# Shaping an antibody against an NfeD-like domain

Our target is the NfeD-like C-terminal domain-containing protein from Nakamurella: MTDSGAIGAVGTISIPTRGERGPGEVVLTLGGVRECYIADSDAPIERGQSVLVVDVAPHRHVTVVPWAGFPVPGAPVPQ

Our starting design is an antibody Fv: VH: QVQLPESGPRLVKPSETLSLTCSVSGESDPGIVNFYTWIRQHPGKGLEWIGNILPKGDTSYSPSLKTRLTISIDTSKNQFYLRLNSATAADTAVYYCARTSLRYRRGGRRLHGLDVWGQGTTVTVSS VL: DIVMTQSPLSLPVTPGEPASISCRSSQSLLNSYGFNMLDWYLQKPGQSPQLLIYLASNRYSGVPDRFSGSGSGTYFTLKISRVEAEDVGVYYCMQSVKGPPTFGQGTKVEIK

A model of the two together, with the target as the first chain:
Amino acid sequence: MTDSGAIGAVGTISIPTRGERGPGEVVLTLGGVRECYIADSDAPIERGQSVLVVDVAPHRHVTVVPWAGFPVPGAPVPQ
Amino acid sequence: QVQLPESGPRLVKPSETLSLTCSVSGESDPGIVNFYTWIRQHPGKGLEWIGNILPKGDTSYSPSLKTRLTISIDTSKNQFYLRLNSATAADTAVYYCARTSLRYRRGGRRLHGLDVWGQGTTVTVSS
Amino acid sequence: DIVMTQSPLSLPVTPGEPASISCRSSQSLLNSYGFNMLDWYLQKPGQSPQLLIYLASNRYSGVPDRFSGSGSGTYFTLKISRVEAEDVGVYYCMQSVKGPPTFGQGTKVEIK
Repeated sequence: MTDSGAIGAVGTISIPTRGERGPGEVVLTLGGVRECYIADSDAPIERGQSVLVVDVAPHRHVTVVPWAGFPVPGAPVPQ
Repeated sequence: QVQLPESGPRLVKPSETLSLTCSVSGESDPGIVNFYTWIRQHPGKGLEWIGNILPKGDTSYSPSLKTRLTISIDTSKNQFYLRLNSATAADTAVYYCARTSLRYRRGGRRLHGLDVWGQGTTVTVSS
Repeated sequence: DIVMTQSPLSLPVTPGEPASISCRSSQSLLNSYGFNMLDWYLQKPGQSPQLLIYLASNRYSGVPDRFSGSGSGTYFTLKISRVEAEDVGVYYCMQSVKGPPTFGQGTKVEIK
């Protein structure tokens, strides 16, 4: 998996994220293969919600935001 | 600087497929997720969202056009395509490619609306 | 679909005067994080639309400060404090809280 290979992928939350309280899990399809990734997010995201990968880290970690089929802001704009 | 020129045939016969290309240049920031959108503007009327595509190929389509609509990419050419089957006079419009982008940074993200637009290409569906 | 209704549809102005355009939505545009998912665009004669205001009240880069956006929920306003000749064109609001994104019908601003 390349460093940026998952950025821009859409997936489905399989284990809820808890924001700062801890990660969940997301199922991604990359190159036709479905795999689970550890999902971090700024705010809690429920199981079954579609998400967009916006950052990656080693060991199958990704950062996700909610995805509704078009761009949706989910977190405060940086200061 | 990002540019999104649209191209394709200006005249399409009824029942044929309307096909357009959006060529993307000037994108160079690997930390940004870009969303490329097709919008059309009917003669003397307002704007209608058609659909969007992510560089990795995920698409979203207007429900009213979905059964006739395909949006696709060729990443080797930095081009995105619109195909609208079974064209009718109601598909006569100016077609725009537009972009929005999302940058995630710790502590927030930036999302602008459709902040870059192509110049538009006019398509007429007529016999 | 969320219906976006603009008023007025035609707005003749004298340069130097203020202008105000409203946009009303059939459903709330407030998302679960407290953002109003409403953008304003200007289409100058013969040009593509350009972004003016995003998230109801934020001016896009390079947009003069005579433009301001306000509102929440279902009612939004774009104001031009002192109209200039370069401000003529058609103004559109667009919602992106719920698919498909939808536009208002446009407000044509023109010099009297």

The site takes in the target's Gly5 to Val10, Asp42 and Ala43, a strand surface bearing Leu52, Val54, Thr63, Val65 and Trp67, and a proline-rich loop from Gly69 to Val77. Much of it is nonpolar, with backbone groups offering partners for hydrogen bonds.

Every structure and binding effect we discuss is a computed prediction, not a measurement. Numbering is sequential along each chain. Antibody residues are marked heavy-chain or light-chain, and the residues they touch are the target's.

## 1. Heavy-chain Phe35→Leu and Arg109→Leu

We begin with heavy-chain Phe35 in CDR-H1, resting against Leu52, Trp67 and Pro71, and heavy-chain Arg109 in CDR-H3, lying along Val65, Pro73 and Gly74. Both become leucine.

This variant ranks better than the start, so we carry both replacements forward. Heavy-chain Leu35 keeps Trp67 and Pro71, and heavy-chain Leu109 keeps Val65 and Pro73. Nearby, heavy-chain Leu102 trades Val54 for Pro71, and light-chain Tyr33 picks up Val72. Leucine plausibly suits these greasy surroundings better than a charged arginine, though we cannot divide the credit between the replacements.

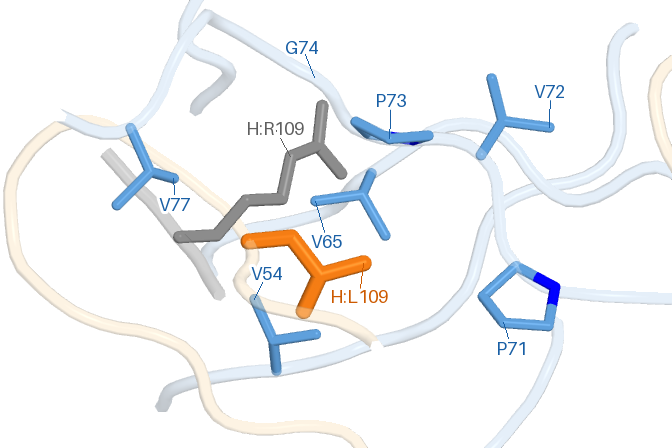
Heavy-chain Arg109→Leu near target Val65, Pro73 and Gly74, with the old side chain gray, the new one orange and the target blue. Here and below, any dashes link polar atoms that lie close in one sampled model; the description keeps to bonds found in a majority of the models.

## 2. Heavy-chain Lys56→Ser and light-chain Tyr33→Asp

Heavy-chain Lys56, in CDR-H2, hydrogen-bonds to the Ile7 backbone and leans on Gly8 and Ala9. Light-chain Tyr33, in CDR-L1, covers Ala43, Pro66, Val72 and Gly74.

Shortening both gives a variant that ranks worse than the best design so far. The serine finds the Gly8 backbone but loses the packing, the aspartate only grazes Pro73 and Gly74, and the antibody settles in a different position. Lost nonpolar contact at either place could be responsible.

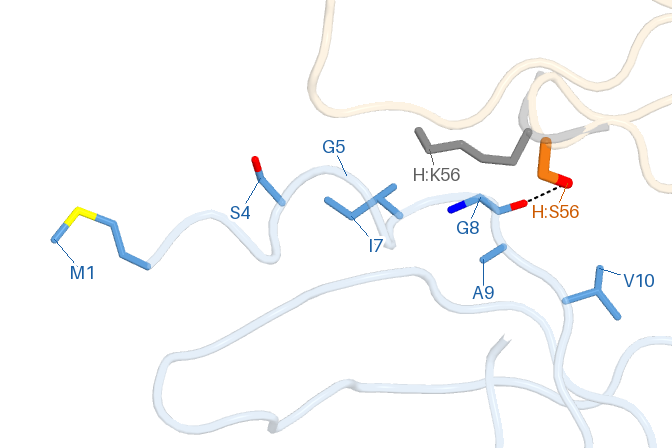
Heavy-chain Lys56→Ser beside target Gly5, Ile7, Gly8 and Ala9.

## 3. Heavy-chain Leu54→Glu and Asp58→Asn, light-chain Lys98→Tyr

In CDR-H2, heavy-chain Leu54 sits against Leu52 and Trp67, while heavy-chain Asp58 touches Val10 and hydrogen-bonds to its backbone. Light-chain Lys98, in CDR-L3, just brushes Phe70.

The result ranks far worse, and the modelled complex is too uncertain for us to read contacts. My suspect is the glutamate, since burying a charge against leucine and tryptophan is costly, but the other replacements may contribute.

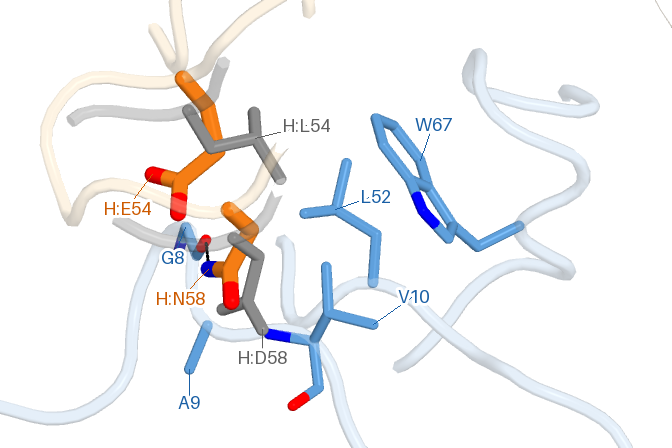
Heavy-chain Leu54→Glu and Asp58→Asn near target Val10, Leu52 and Trp67.

## 4. Heavy-chain Arg110→Val

Heavy-chain Arg110 lies in CDR-H3 at the rim of the interface, in light contact with Val77 and Pro78.

With valine here, the design ranks about the same, and we keep the arginine. The valine merely skims Val77, which suggests that neither side chain offers the target much.

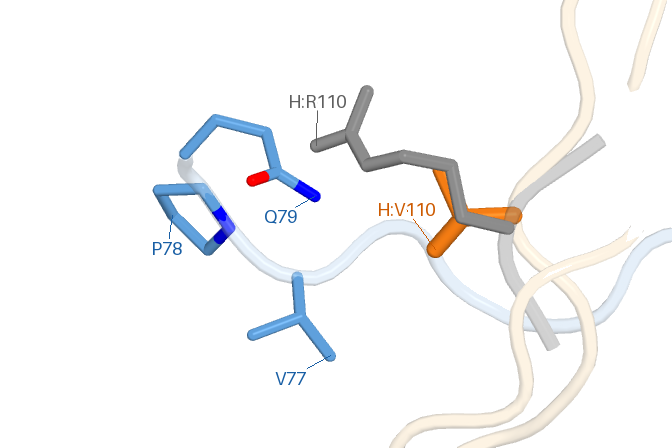
Heavy-chain Arg110→Val near target Val77, Pro78 and Gln79.

## 5. Heavy-chain Leu35→Gly, light-chain Asn31→Lys and Ser96→Asp

Heavy-chain Leu35 lies against Trp67 and Pro71. Light-chain Asn31, in CDR-L1, grazes Val72 and Pro73, and light-chain Ser96, in CDR-L3, meets Phe70.

Together these replacements rank far worse, leaving no reliable picture of the complex. Glycine probably opens a gap beside the tryptophan, and aspartate would press a charge against the phenylalanine ring. We cannot tell which change matters most.

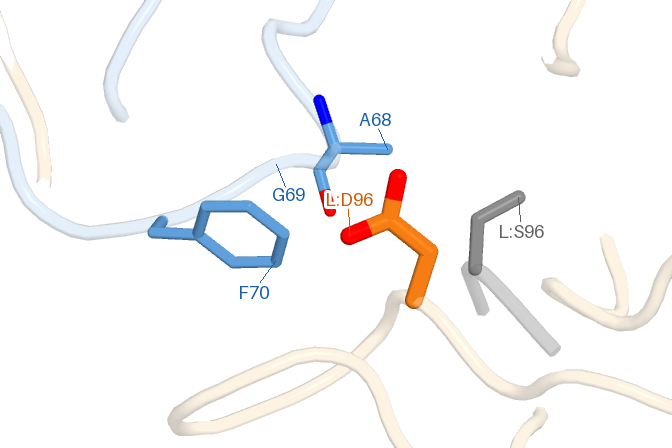
Light-chain Ser96→Asp beside target Ala68, Gly69 and Phe70.

## 6. Heavy-chain Arg110→Glu

We return to heavy-chain Arg110, with its glancing contact on Val77 and Pro78, and reverse its charge.

The variant ranks better and becomes the best design so far. Yet the glutamate has no lasting contact with the target, and the only addition is heavy-chain Tyr104 reaching Asp55. Contacts hardly explain this. Since valine made no difference, the negative charge may itself help, perhaps by steadying an arginine-rich CDR-H3.

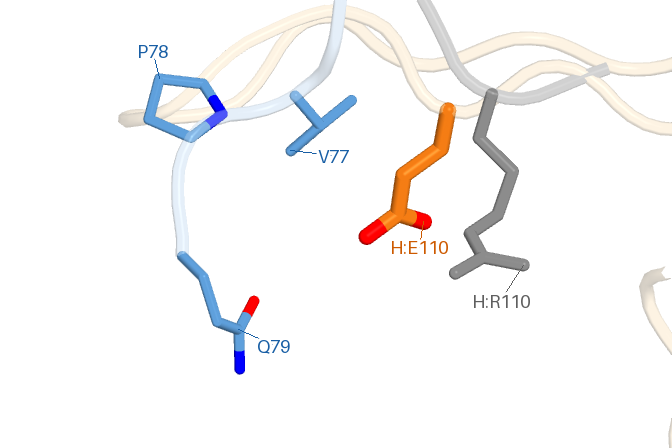
Heavy-chain Arg110→Glu near target Val77, Pro78 and Gln79.

## 7. Heavy-chain Leu35→Tyr and Ser60→Ala

In our updated design, heavy-chain Leu35 rests on Trp67, and heavy-chain Ser60, in CDR-H2, rests on Gly69.

This pair ranks worse. The alanine still meets Gly69, but the tyrosine touches Pro71 in place of Trp67. A large, rigid ring may fit less well here than leucine, although losing the serine hydroxyl could also matter.

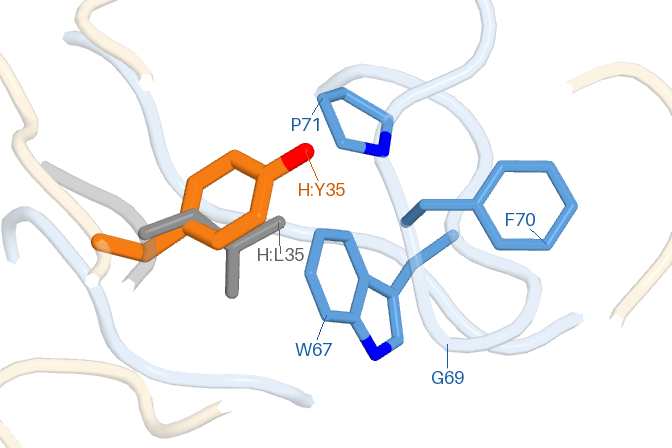
Heavy-chain Leu35→Tyr among target Trp67, Gly69, Phe70 and Pro71.

## 8. Light-chain Ser32→Ile

Light-chain Ser32 belongs to CDR-L1 and has no consistent contact with the target.

Isoleucine leaves the ranking essentially unchanged, so the serine stays. The new side chain also fails to reach the target, though elsewhere heavy-chain Lys56 picks up Ala6. Extra hydrophobic bulk presumably achieves little without a surface to cover.

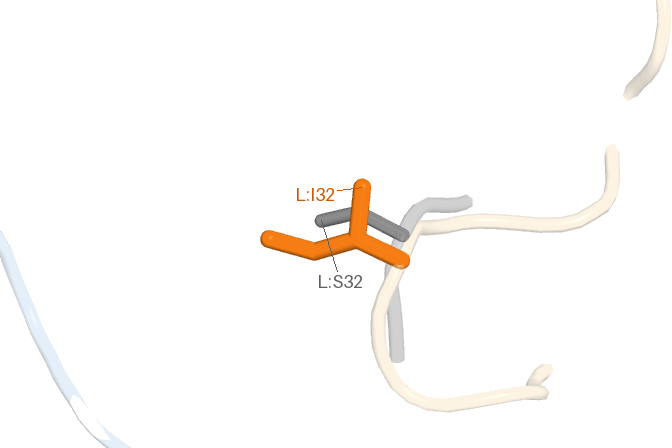
Light-chain Ser32→Ile, with no target residue close enough to be drawn.

## 9. Heavy-chain Leu102→Ile, light-chain Asn31→Asp and Tyr33→Ser

Heavy-chain Leu102, in CDR-H3, touches Pro71. Light-chain Asn31 brushes Val72 and Pro73, while light-chain Tyr33 spans Ala43, Pro66 and Val72.

The variant ranks level with the best design so far, and we do not adopt it. Isoleucine preserves the Pro71 contact, aspartate skims Pro73, and serine touches only Gly74. Heavy-chain Leu109 gains Pro73. So the light-chain tyrosine appears less essential than its footprint suggests, unless the other changes compensate.

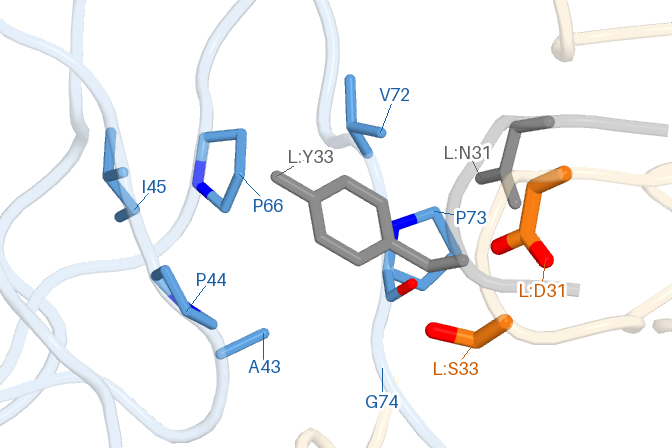
Light-chain Tyr33→Ser and Asn31→Asp near target Ala43, Pro66, Val72, Pro73 and Gly74.

## 10. Heavy-chain Gly107→Arg and light-chain Phe35→Lys

Heavy-chain Gly107, in CDR-H3, stays clear of the target. Light-chain Phe35, in CDR-L1, lies against Pro73, Ala75 and Pro76.

Again the ranking holds about steady, and the best design so far stands. The arginine grazes Val77 and Gln79, and the lysine only brushes Pro73, Gly74 and Pro76. This edge may be exposed enough to tolerate long, charged side chains, even at the expense of aromatic packing.

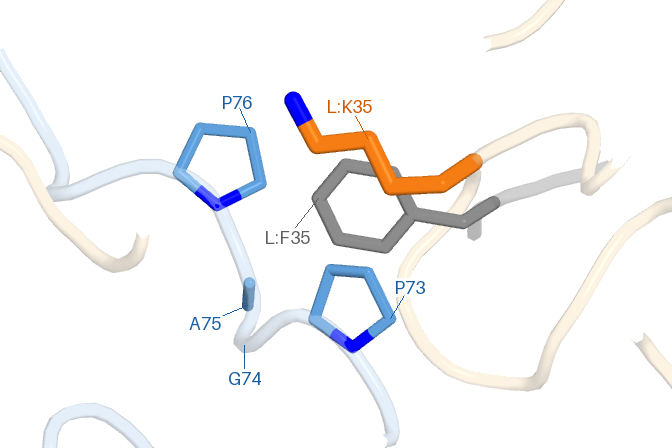
Light-chain Phe35→Lys beside target Pro73, Gly74, Ala75 and Pro76.

## 11. Heavy-chain Tyr104→Met and Gly107→Phe, light-chain Tyr33→Met

Heavy-chain Tyr104, in CDR-H3, hydrogen-bonds to Asp42 and lies over Val54, Asp55 and Thr63. Heavy-chain Gly107 is out of contact, and light-chain Tyr33 covers Ala43, Pro66 and Val72.

This combination ranks worse. The heavy-chain methionine keeps Val54 and Asp55 but loses Thr63 and the hydrogen bond. The phenylalanine skims Ala75 and Val77, and the light-chain methionine meets Ala43 and Gly74. The missing bond to Asp42 is a plausible cause, though it is not tested alone.

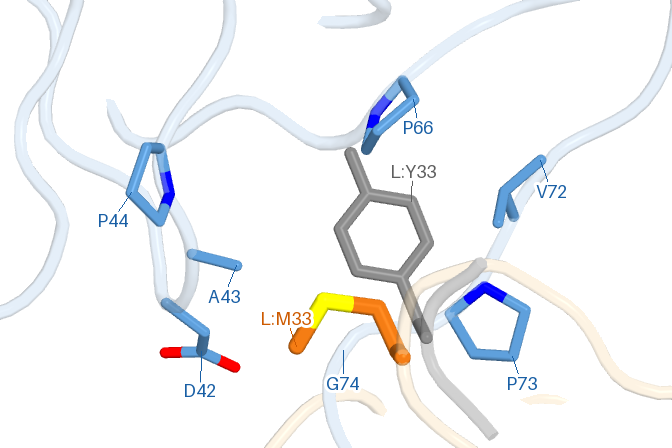
Light-chain Tyr33→Met near target Ala43, Pro66, Val72 and Gly74.

## 12. Heavy-chain Leu35→Ser

Here the only replacement is at heavy-chain Leu35, the neighbor of Trp67.

Serine ranks worse. It makes only faint contact with Trp67 and Pro71, while light-chain Tyr33 loses Val72 and heavy-chain Leu109 gains Pro73. This time we can assign the loss to one position. A small polar side chain probably underfills the space, consistent with what we saw in the glycine variant.

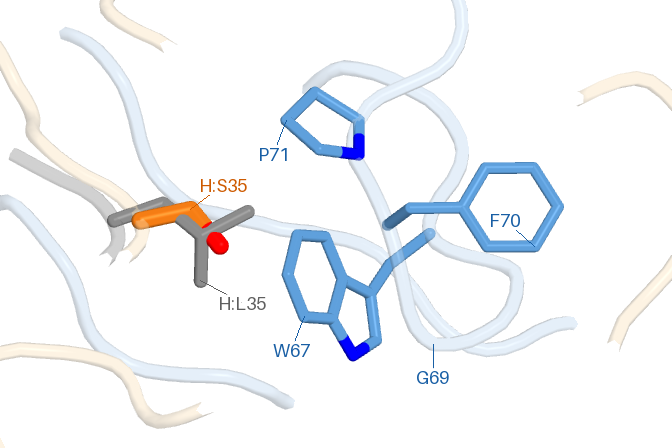
Heavy-chain Leu35→Ser among target Trp67, Gly69, Phe70 and Pro71.

## 13. Heavy-chain Lys56→Thr and Tyr104→His

Heavy-chain Lys56 now hydrogen-bonds to the Gly5 backbone and lies along Gly8 and Ala9. Heavy-chain Tyr104 bonds to Asp42 and covers Val54, Asp55 and Thr63.

The pair ranks worse, although much of the interface survives. Threonine keeps Gly8 and Ala9 and bonds to the Gly8 backbone instead. Histidine retains Val54, Thr63 and the bond to Asp42, but loses Asp55. Heavy-chain Val33 moves from Gly8 to Val54. Keeping hydrogen bonds is apparently not enough, and the reach of lysine or tyrosine may matter too.

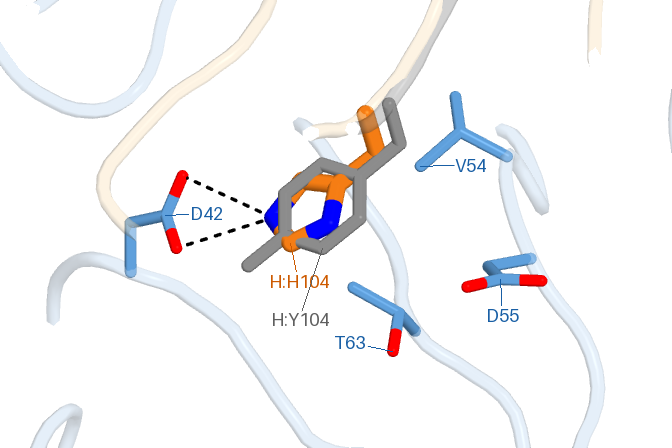
Heavy-chain Tyr104→His near target Asp42, Val54, Asp55 and Thr63.

## 14. Heavy-chain Lys56→Asn and Tyr104→Thr, light-chain Phe35→Trp

Heavy-chain Lys56 holds Gly5, Gly8 and Ala9, and heavy-chain Tyr104 links Asp42 to the surface around Val54. Light-chain Phe35 lies on Pro73, Ala75 and Pro76.

This variant ranks far worse, and the antibody sits differently on the target. Asparagine just grazes Gly8 and Ala9, threonine loses touch, and tryptophan keeps only Pro76. Heavy-chain Leu102 also gives up Pro71, and light-chain Tyr33 gives up Val72. Shortening both heavy-chain residues probably loosens their hold, and the bulkier tryptophan may add strain.

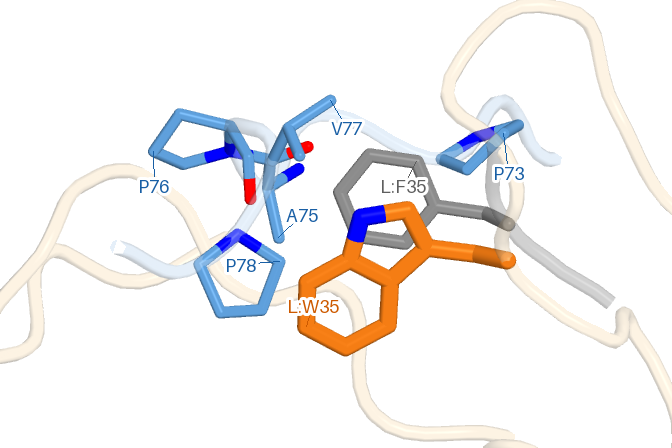
Light-chain Phe35→Trp beside target Pro73, Ala75, Pro76 and Val77.

## 15. Heavy-chain Gly107→Arg and Leu111→Val, light-chain Phe35→Lys

Heavy-chain Gly107 makes no regular contact, while heavy-chain Leu111, also in CDR-H3, sits against Pro71 and Pro73. Light-chain Phe35 covers Pro73, Ala75 and Pro76.

The variant ranks far better, and we keep all three replacements. Valine retains both prolines, arginine brushes Gly74 and Ala75, and lysine rests on Gly74. Heavy-chain Leu109 gives up Val65 and forms a backbone-to-backbone hydrogen bond with Gly74. Heavy-chain Tyr104 trades Asp55 for Val65, heavy-chain Asp58 bonds to the Val10 backbone, and light-chain Tyr33 loses Ala43.

Compare variant 10, which differs only in having leucine at heavy-chain 111 and brought no gain. The valine makes the difference in this setting, perhaps because its shorter side chain lets CDR-H3 settle closer to the target's loop. We cannot say whether it needs the other two replacements.

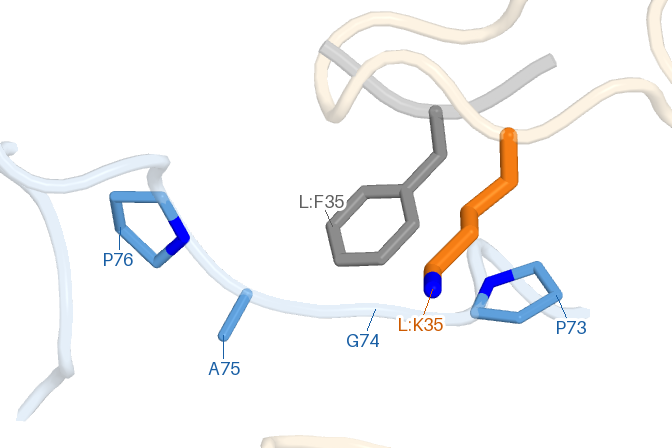
Light-chain Phe35→Lys beside target Pro73, Gly74, Ala75 and Pro76.

## What this target wants from a binder

Variant 15 is our best overall, ranking far better than the start, with a confidently predicted interface. It carries heavy-chain Phe35→Leu, Gly107→Arg, Arg109→Leu, Arg110→Glu and Leu111→Val, plus light-chain Phe35→Lys.

Its sequence is: VH: QVQLPESGPRLVKPSETLSLTCSVSGESDPGIVNLYTWIRQHPGKGLEWIGNILPKGDTSYSPSLKTRLTISIDTSKNQFYLRLNSATAADTAVYYCARTSLRYRRRGLEVHGLDVWGQGTTVTVSS VL: DIVMTQSPLSLPVTPGEPASISCRSSQSLLNSYGKNMLDWYLQKPGQSPQLLIYLASNRYSGVPDRFSGSGSGTYFTLKISRVEAEDVGVYYCMQSVKGPPTFGQGTKVEIK

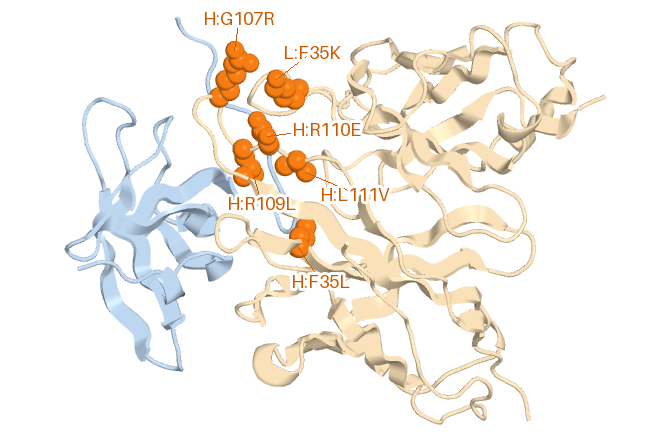
The whole final complex, with the target pale blue, the antibody pale orange and side chains that differ from the start as orange spheres.

The predictions favor modestly sized nonpolar side chains over the target's Leu52, Trp67, Pro71 and Pro73: leucine at heavy-chain 35, 54, 102 and 109, and valine at heavy-chain 111. The most direct evidence is for heavy-chain Leu35 and Val111.

Around that core, they favor heavy-chain Tyr104 reaching Asp42 across Val54 and Thr63, and heavy-chain Lys56 reaching the backbone at Gly5 and Ile7, though neither was replaced alone. In the final model, heavy-chain Asn52, Asp58 and Ser60 and light-chain Asn31 also hydrogen-bond to target backbone.

The rim appears more forgiving. Charge is tolerated at heavy-chain 107 and light-chain 35, and glutamate is favored at heavy-chain 110. The predictions argue against a small polar residue at heavy-chain 35 and, more tentatively, against shortening heavy-chain 56 or 104 or placing acids against the target's Trp67 and Phe70.